# Shaping a minibinder for an Arm DNA-binding domain

The binder covers a surface made of strands, a helix and the loops around them, where hydrophobic side chains lie among lysines and glutamates. That surface belongs to an Arm DNA-binding domain-containing protein from Aeromonas, of which the sequence here may be one domain. All structures and changes in binding come from a computer model of the interface, and none is measured.

Target: MPSTDITARQAKWSGKPNGDKLADEKGLFLLVNKSGKYWKLKYRHGGKEKKLALGVYPEVSLREARAKRDEARRVIAEGIDPGTIN

Starting binder, 91 residues: SKEQYYNLLEEAADDLENPVESPLDVAMKVLEFKNIIELAYKEGISKKEIKKLKKIRKKLKKLAKKPGGLSKKDKKKTKKIAKMVMKIVNQ

Predicted starting complex, target first:
């Protein structure tokens, strides 16, 4: 669980082929693999599990990833036209 | 890194090659491309390439606005957009 920026910084790929997933709250997780550390949002739509790329650690901090997650979750909850997304 | 940017593009293309099912699915891709474009600026990706990304995002926005859902033709457009993304990745 990447509950702090320190946890995200210190995360290392274990060698797992599909990468290591360090969960935060509300569907946000950090995917750690050979090539880097990637913020993803796991969500469900139409009975299917889906993932949204939010950015790359450390360029996108934990705080920024949480903000992007919250924005995306508002879109999901409201069905908002992407033309109203900044 | 630039490698991470191209990895994100490739993953987005993979998603688009599996037909998106609704305007909401496309809306989520519009948001994802906003994030990819932000990364492109930070990594110093060329203005010409970023212009292509913005065009792709605009095409996705039009699909997300379709009233009454996505037609079979609209879903075929998402596959065509995926090919546009992969041309950027494979250049």
């Amino acid at each position: 669980m990447p509950s702090t920026d320190i946890t995200a910084r210190q995360a290392k790929w274990s060698g797992k082929p599909n990468g290591d997933k360090l969960a935060d709250e509300k569907g946000l997780f950090l995917l750690v693999n050979k090539s880097g550390k990637y913020w993803k949002l796991k969500y469900r739509h139409g009975g299917k599990e889906k993932k949204l790329a939010l950015g790359v650690y450390p360029e996108v901090s934990l705080r920024e990833a949480r903000a992007k997650r919250d924005e995306a979750r508002r879109v999901i909850a409201e069905g908002i036209d992407p033309g109203t997304i900044n | 890194s630039k490698e991470q940017y191209y990895n994100l593009l490739e993953e987005a293309a993979d998603d688009l090659e599996n037909p998106v099912e609704s305007p909401l699915d496309v809306a989520m891709k519009v948001l994802e491309f906003k994030n990819i474009i932000e990364l492109a600026y930070k990594e110093g990706i060329s203005k010409k390439e970023i212009k292509k990304l913005k065009k792709i995002r605009k095409k996705l926005k039009k699909l997300a606005k379709k009233p009454g859902g996505l037609s079979k033709k609209d879903k075929k457009k998402t596959k065509k957009i995926a090919k546009m993304v992969m041309k950027i990745v494979n250049q």

The binder's second helix makes most of the contacts, reaching from the target's His45 across Leu52 and Ala72 to Glu59. Its first helix rests against the target's Tyr38 and Lys40. Each trial edits the running best and is compared with it.

## The second helix and the loop before it

Trial 1 combines Leu31Tyr and Glu32Leu. The binder's Leu31 rests on the target's Ala72 and Ile85, and its Glu32 lies against the target's Leu52 and Ala53. Carrying both edits, the binder is predicted to attach less firmly. No reliable pose emerges, so the new contacts are unknown. Tyrosine may be too bulky, or the glutamate's polar end may be missed.

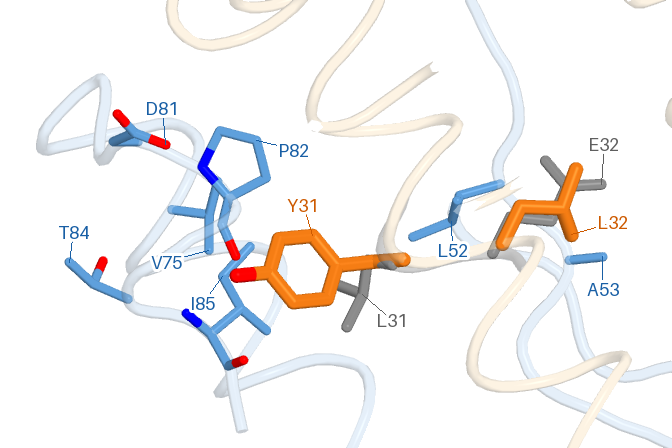
Leu31Tyr and Glu32Leu near the target's Leu52, Ala53, Val75 and Ile85, with old side chains gray, new ones orange and target residues blue. Dashes in these pictures mark polar contacts in a single prediction; a bond that most other predictions lack is treated as absent in the text.

Trial 2 makes Asp25Glu and Met28Leu. The binder's Asp25 forms a salt bridge with the target's Lys50, while Met28 sits in a hydrophobic patch formed by the target's Tyr43, Leu52, Ala72, Val75 and Ile76. The pair yields a binder expected to grip far less firmly than the running best. The model cannot place it with confidence. Both edits preserve chemical character, which suggests that length or shape matters in at least one of these places.

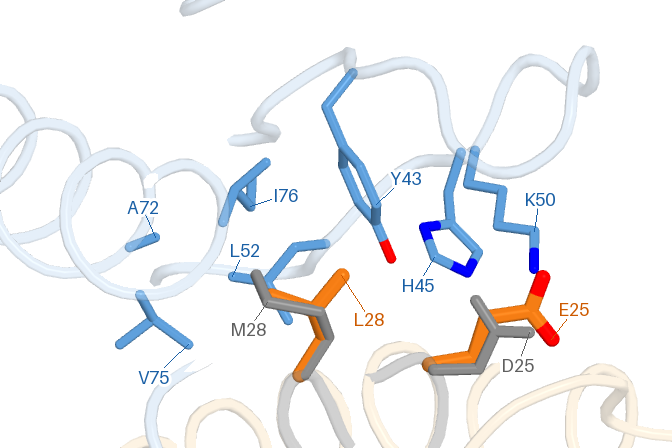
Asp25Glu and Met28Leu with the target's Tyr43, Lys50, Leu52 and Ile76.

Trial 3 is Glu21Phe, at a binder loop residue that pairs with the target's Lys48. Following this edit, the binder is predicted to bind much more weakly. There is no dependable pose, but phenylalanine cannot form a salt bridge and probably suits this lysine-rich edge poorly.

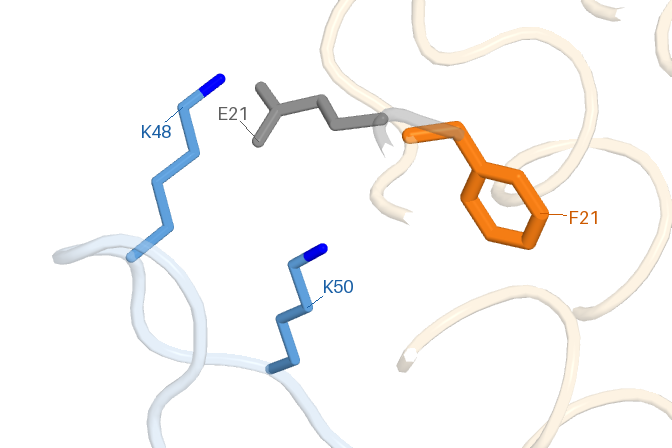
Glu21Phe beside the target's Lys48 and Lys50.

Trial 4 tests Glu32Val, replacing the glutamate that lies on the target's Leu52 and Ala53. With valine here, the modelled attachment is far less firm, and the pose is uncertain. Valine is shorter, has no polar tip and is less favorable in a helix, any of which could explain the loss.

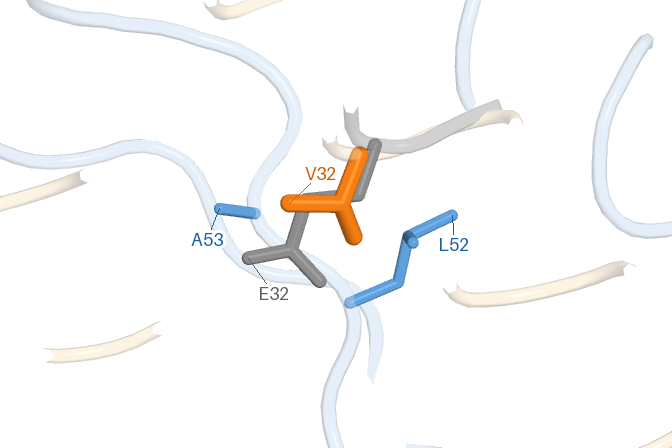
Glu32Val next to the target's Leu52 and Ala53.

Trial 5 is Ala27Gly. The binder's Ala27 only grazes the target's Ile80, Pro82 and Ile85. The edit yields a binder predicted to grip much less firmly, with no settled placement. Such light contacts hardly explain the result, though glycine's flexibility may loosen the main binding helix. The starting design remains the running best.

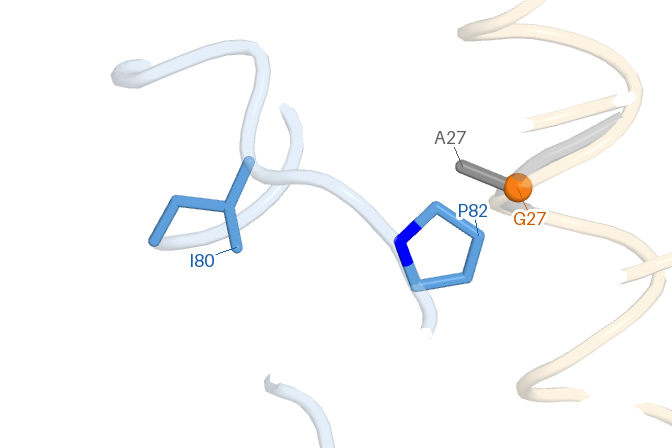
Ala27Gly near the target's Ile80 and Pro82.

## The hydrophobic patch and the Glu59 loop

Trial 6 joins Met28Tyr with Glu43His. The binder's Met28 occupies the hydrophobic patch, and its Glu43 sits close to the target's Glu59, a like charge. Following these edits, the binder is predicted to bind far more strongly, and both are carried forward.

Tyr28 lies against the target's Tyr43 and Ile76, while His43 touches Glu59 and hydrogen-bonds to it. Elsewhere, the binder's Glu32 and Arg57 gain hydrogen bonds to the target's backbone at Ala53 and Asn86, respectively, and its Leu39 meets the target's Val56. Trading repulsion for a hydrogen bond plausibly helps, but this trial cannot divide the credit between the edits.

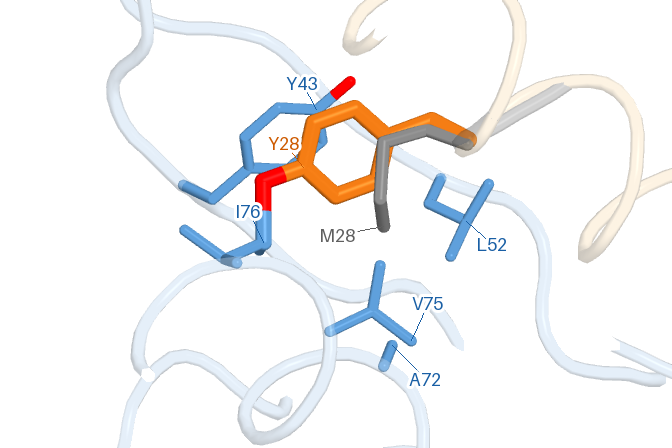
Met28Tyr among the target's Tyr43, Leu52, Ala72, Val75 and Ile76.

Trial 7 makes Tyr28Phe and Lys61Arg. Tyr28 contacts the target's Tyr43 and Ile76, and Lys61, on the binder's third helix, hydrogen-bonds to the backbone of the target's Ile85. Carrying this pair, the binder is expected to attach far less firmly. No trustworthy pose shows whether the altered ring or the broader tip of arginine is responsible.

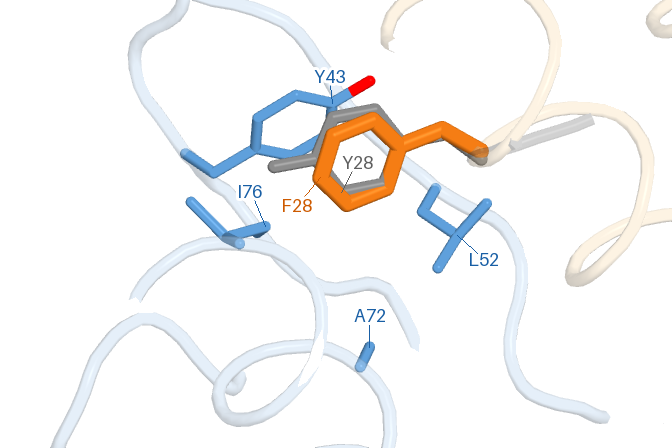
Tyr28Phe with the target's Tyr43, Leu52, Ala72 and Ile76.

## Around the rim

Trial 8 pairs Gln4Asn with Ala27Tyr. The binder's Gln4 hydrogen-bonds to the backbone of the target's Ser35 and leans on Tyr38 and Val56, while Ala27 just brushes the target's Ile85. These edits yield a binder whose computed grip is much less firm and whose position is unresolved. Asparagine may fall short of the bond that glutamine makes, or tyrosine may crowd a site that accommodates alanine.

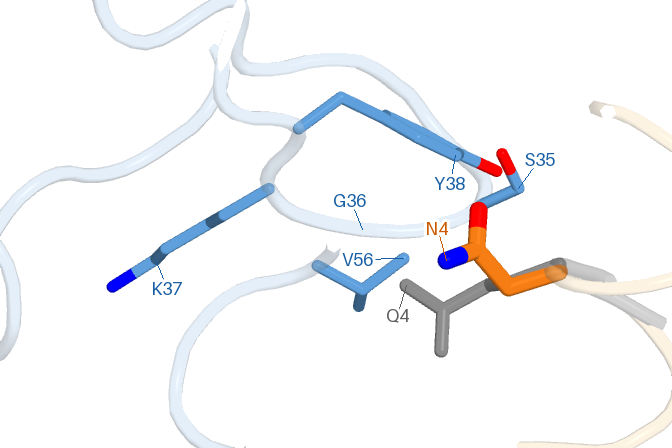
Gln4Asn near the target's Ser35, Tyr38 and Val56.

Trial 9 combines Glu32Ser and Lys42Met. Glu32 lies along the target's Leu52 and Ala53 and bonds to the Ala53 backbone. The binder's Lys42 bonds to the backbone of the target's Glu59. Following the edits, predicted binding is far weaker, with no convincing pose. Serine probably lacks the reach of glutamate, and methionine lacks lysine's hydrogen-bond donor, so either could be costly.

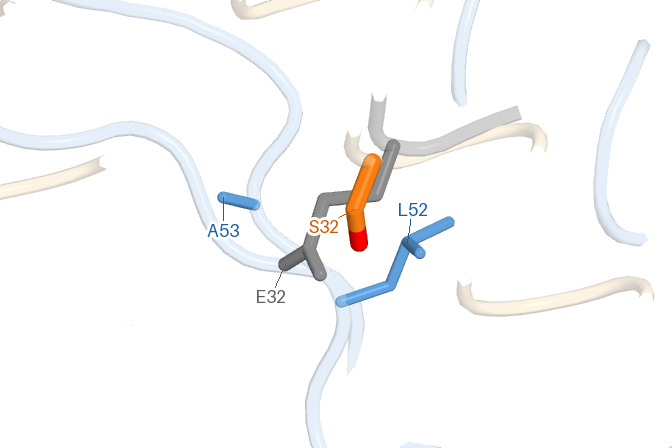
Glu32Ser beside the target's Leu52 and Ala53.

Trial 10 is Pro19His, at a binder loop position with no consistent target contact. Carrying histidine, the binder is predicted to attach more firmly, and this becomes the running best.

The backbone of His19 hydrogen-bonds to the target's Lys50. The binder's Glu21 gains a salt bridge to that lysine, while Asp25 settles against it and hydrogen-bonds to the target's Tyr43. Since none of these contacts uses the histidine ring, the likely benefit is that removing a rigid proline lets the loop adjust.

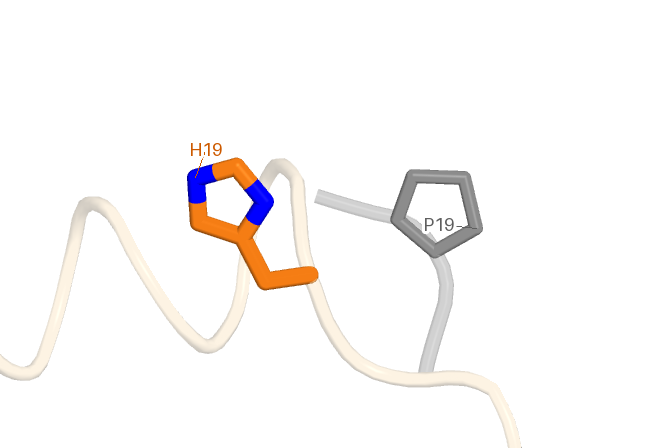
The site of Pro19His, with no target residue close enough to be drawn.

Trial 11 makes Leu39Arg and Arg57Gln. The binder's Leu39 rests on the target's Val56, and Arg57 now only skims the target's Asn86. The pair yields a binder expected to grip far less firmly than the running best. No clear pose results. Putting a charge against valine is a plausible cause, though the edits are not tested separately.

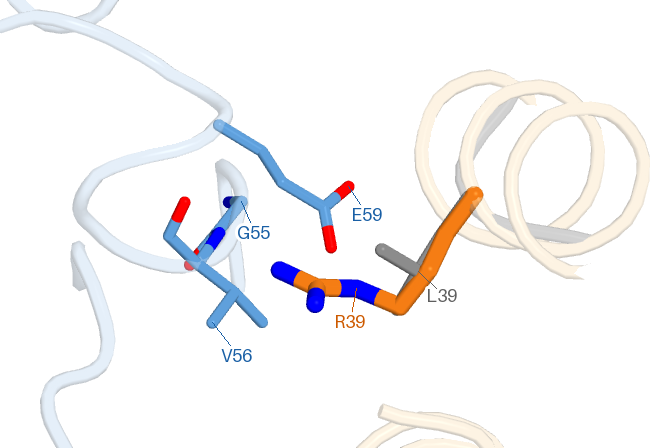
Leu39Arg near the target's Gly55, Val56 and Glu59.

## Across the strands and the target helix

Trial 12 combines Glu11Asp and Tyr28Met. The binder's Glu11 forms a salt bridge with the target's Lys40, and Tyr28 now touches the target's Tyr43, Leu52, Ala72 and Ile76. Following these edits, the binder is modelled as binding much more weakly and cannot be reliably positioned. The shorter aspartate may strain the salt bridge, or methionine may fit the patch less well.

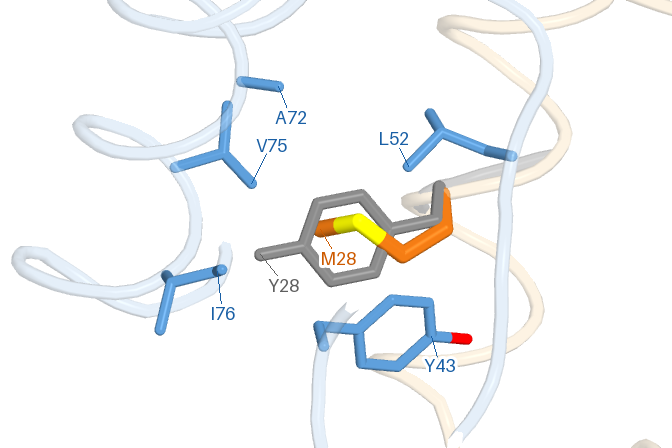
Tyr28Met among the target's Tyr43, Leu52, Ala72, Val75 and Ile76.

Trial 13 makes Tyr28Met alone, removing the same ring from the patch. With just this edit, the binder is predicted to attach far less firmly, again without a secure pose. Methionine is therefore enough to account for the previous loss, and the effect of Glu11Asp remains unknown. Its flexible chain may hold the patch less steadily than tyrosine does.

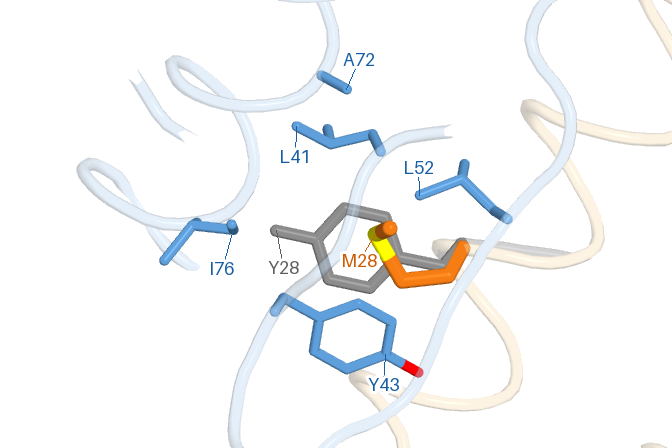
Tyr28Met with the target's Leu41, Tyr43, Leu52, Ala72 and Ile76.

Trial 14 pairs Leu31Lys with Ala64Gln. The binder's Leu31 now lies on the target's Ala72 and Val75, while Ala64 has only glancing contact with the target's Ile80. The edits yield a binder with a far weaker predicted grip and no definite placement. Burying lysine against a nonpolar surface seems the likelier cost, although the glutamine may contribute.

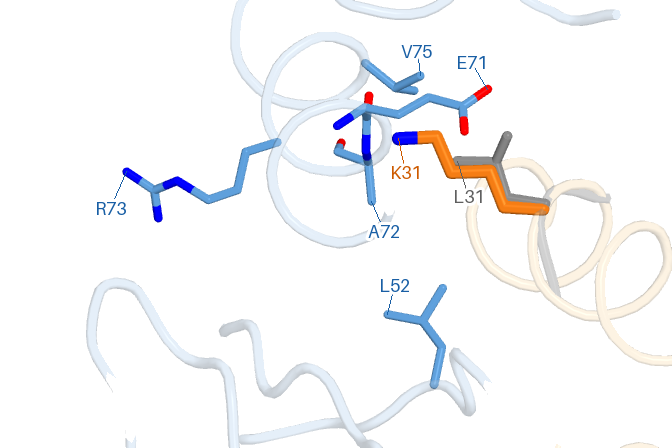
Leu31Lys near the target's Leu52, Glu71, Ala72 and Val75.

Trial 15 is His43Glu, at the binder residue that touches and hydrogen-bonds to the target's Glu59. Following this reversion, the binder is expected to bind much more weakly. The pose is unreliable, but the edit presumably restores the repulsion between glutamates. Together with trial 13, this suggests that both edits from trial 6 matter in the running best.

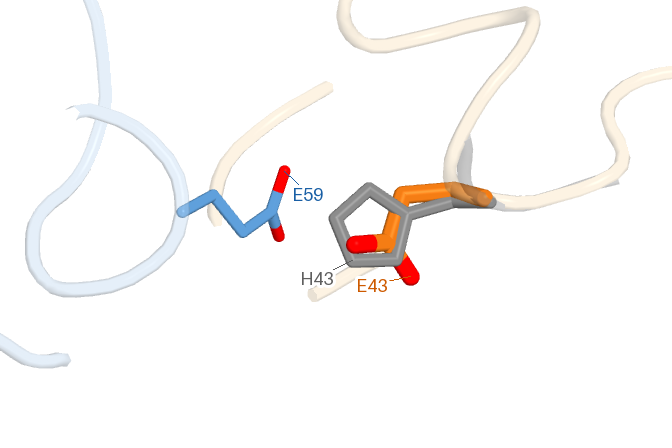
His43Glu beside the target's Glu59.

Trial 16 makes Tyr28Val and Arg57Ser. Tyr28 covers the target's Tyr43, Leu52, Ala72 and Ile76, and Arg57 is in marginal contact with the target's Asn86. Carrying both edits, the binder is predicted to attach more firmly, and both are kept.

Val28 touches the target's Tyr43, Leu52 and Ile76, while Ser57 makes no lasting contact. The binder's Glu3 gains a hydrogen bond to the target's Ser35. However, the bonds from His19 and Glu21 to the target's Lys50 disappear, as does the bond from Asp25 to its Tyr43. The contacts do not readily explain the gain, and neither edit is isolated. Position 28 evidently needs no aromatic ring in this design, and valine may offer a compact fit with little flexibility to lose.

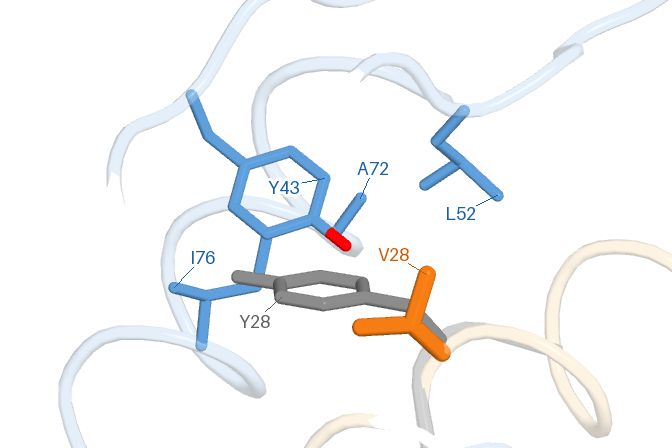
Tyr28Val with the target's Tyr43, Leu52, Ala72 and Ile76.

Trial 17 combines Glu11Tyr and Pro23Phe. Glu11 pairs with the target's Lys40, and Pro23, at the start of the binder's second helix, has no regular contact. These edits yield a binder computed to grip less firmly than the running best.

Tyr11 only grazes Lys40, and the binder's Glu3 loses its bond to the target's Ser35. Phe23 does reach the target's Ile80. The binder's Val30 and Lys61 also gain contacts with the target's Ile85, and Asp25 with its Lys50. These additions apparently fail to offset the losses along the first helix.

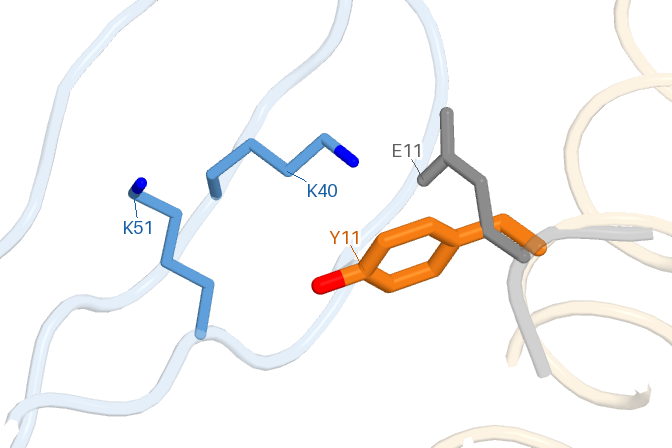
Glu11Tyr near the target's Lys40 and Lys51.

Trial 18 is Glu32Lys, replacing the glutamate that lies on the target's Leu52 and Ala53 and bonds to the Ala53 backbone. Following this edit, predicted binding is far weaker, and no credible pose is found. Lysine has the length but cannot accept a hydrogen bond, and its charge may be unwelcome near the target's own lysines.

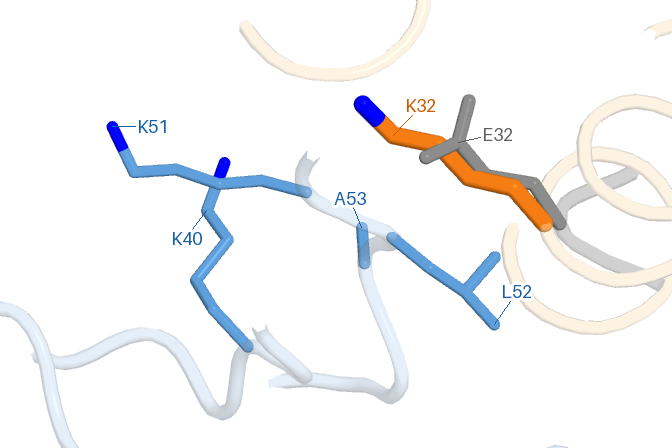
Glu32Lys with the target's Lys40, Lys51, Leu52 and Ala53.

## The whole interface

The best design overall comes from trial 16 and differs from the start by Pro19His, Met28Val, Glu43His and Arg57Ser. It is predicted to bind far more strongly than the starting design, and its interface is modelled with confidence.

Its sequence: SKEQYYNLLEEAADDLENHVESPLDVAVKVLEFKNIIELAYKHGISKKEIKKLKKISKKLKKLAKKPGGLSKKDKKKTKKIAKMVMKIVNQ

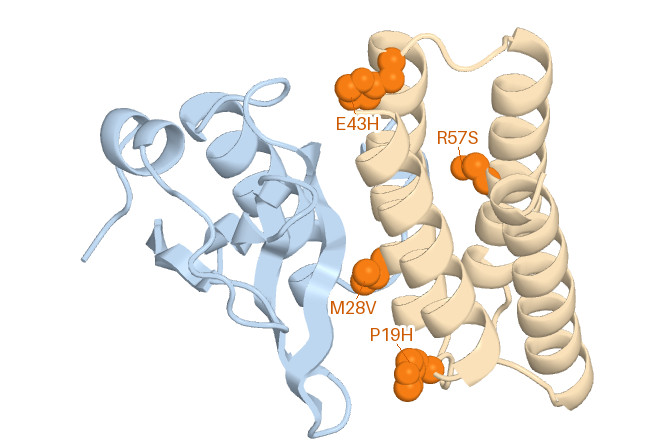
The whole final complex, with the target pale blue, the binder pale orange and side chains that differ from the start shown as orange spheres.

The predictions favor a helix that lays nonpolar side chains on the target's hydrophobic surface: binder Leu24 on His45 and Ile76, Val28 on Tyr43, Leu52 and Ile76, Leu31 on Ala72 and Val75, and Leu39 on Val56. Hydrophobicity alone does not seem sufficient at position 28. Tyrosine and valine appear in improved designs, methionine does much worse than tyrosine, and leucine and phenylalanine appear only in losing pairs.

Around that core, the predictions favor matched polar partners. Binder position 32 prefers glutamate, which bonds to the target's Ala53 backbone, and every variant replacing it loses ground. Position 43 prefers histidine to an acid opposite the target's Glu59. The binder's Glu11, Asp25 and Glu38 pair with the target's Lys40, Lys50 and Lys68, respectively, and its Lys34 with the target's Glu71. The binder's Gln4 and Asn35 add hydrogen bonds to the target's backbone, and its loop does better with histidine than proline at position 19.

The predictions argue against glycine at binder position 27, phenylalanine at 21, valine or lysine at 32, and glutamate at 43. With less certainty, because the edits come in pairs, they also discourage positive charges at positions 31 and 39 and giving up the salt bridge at position 11.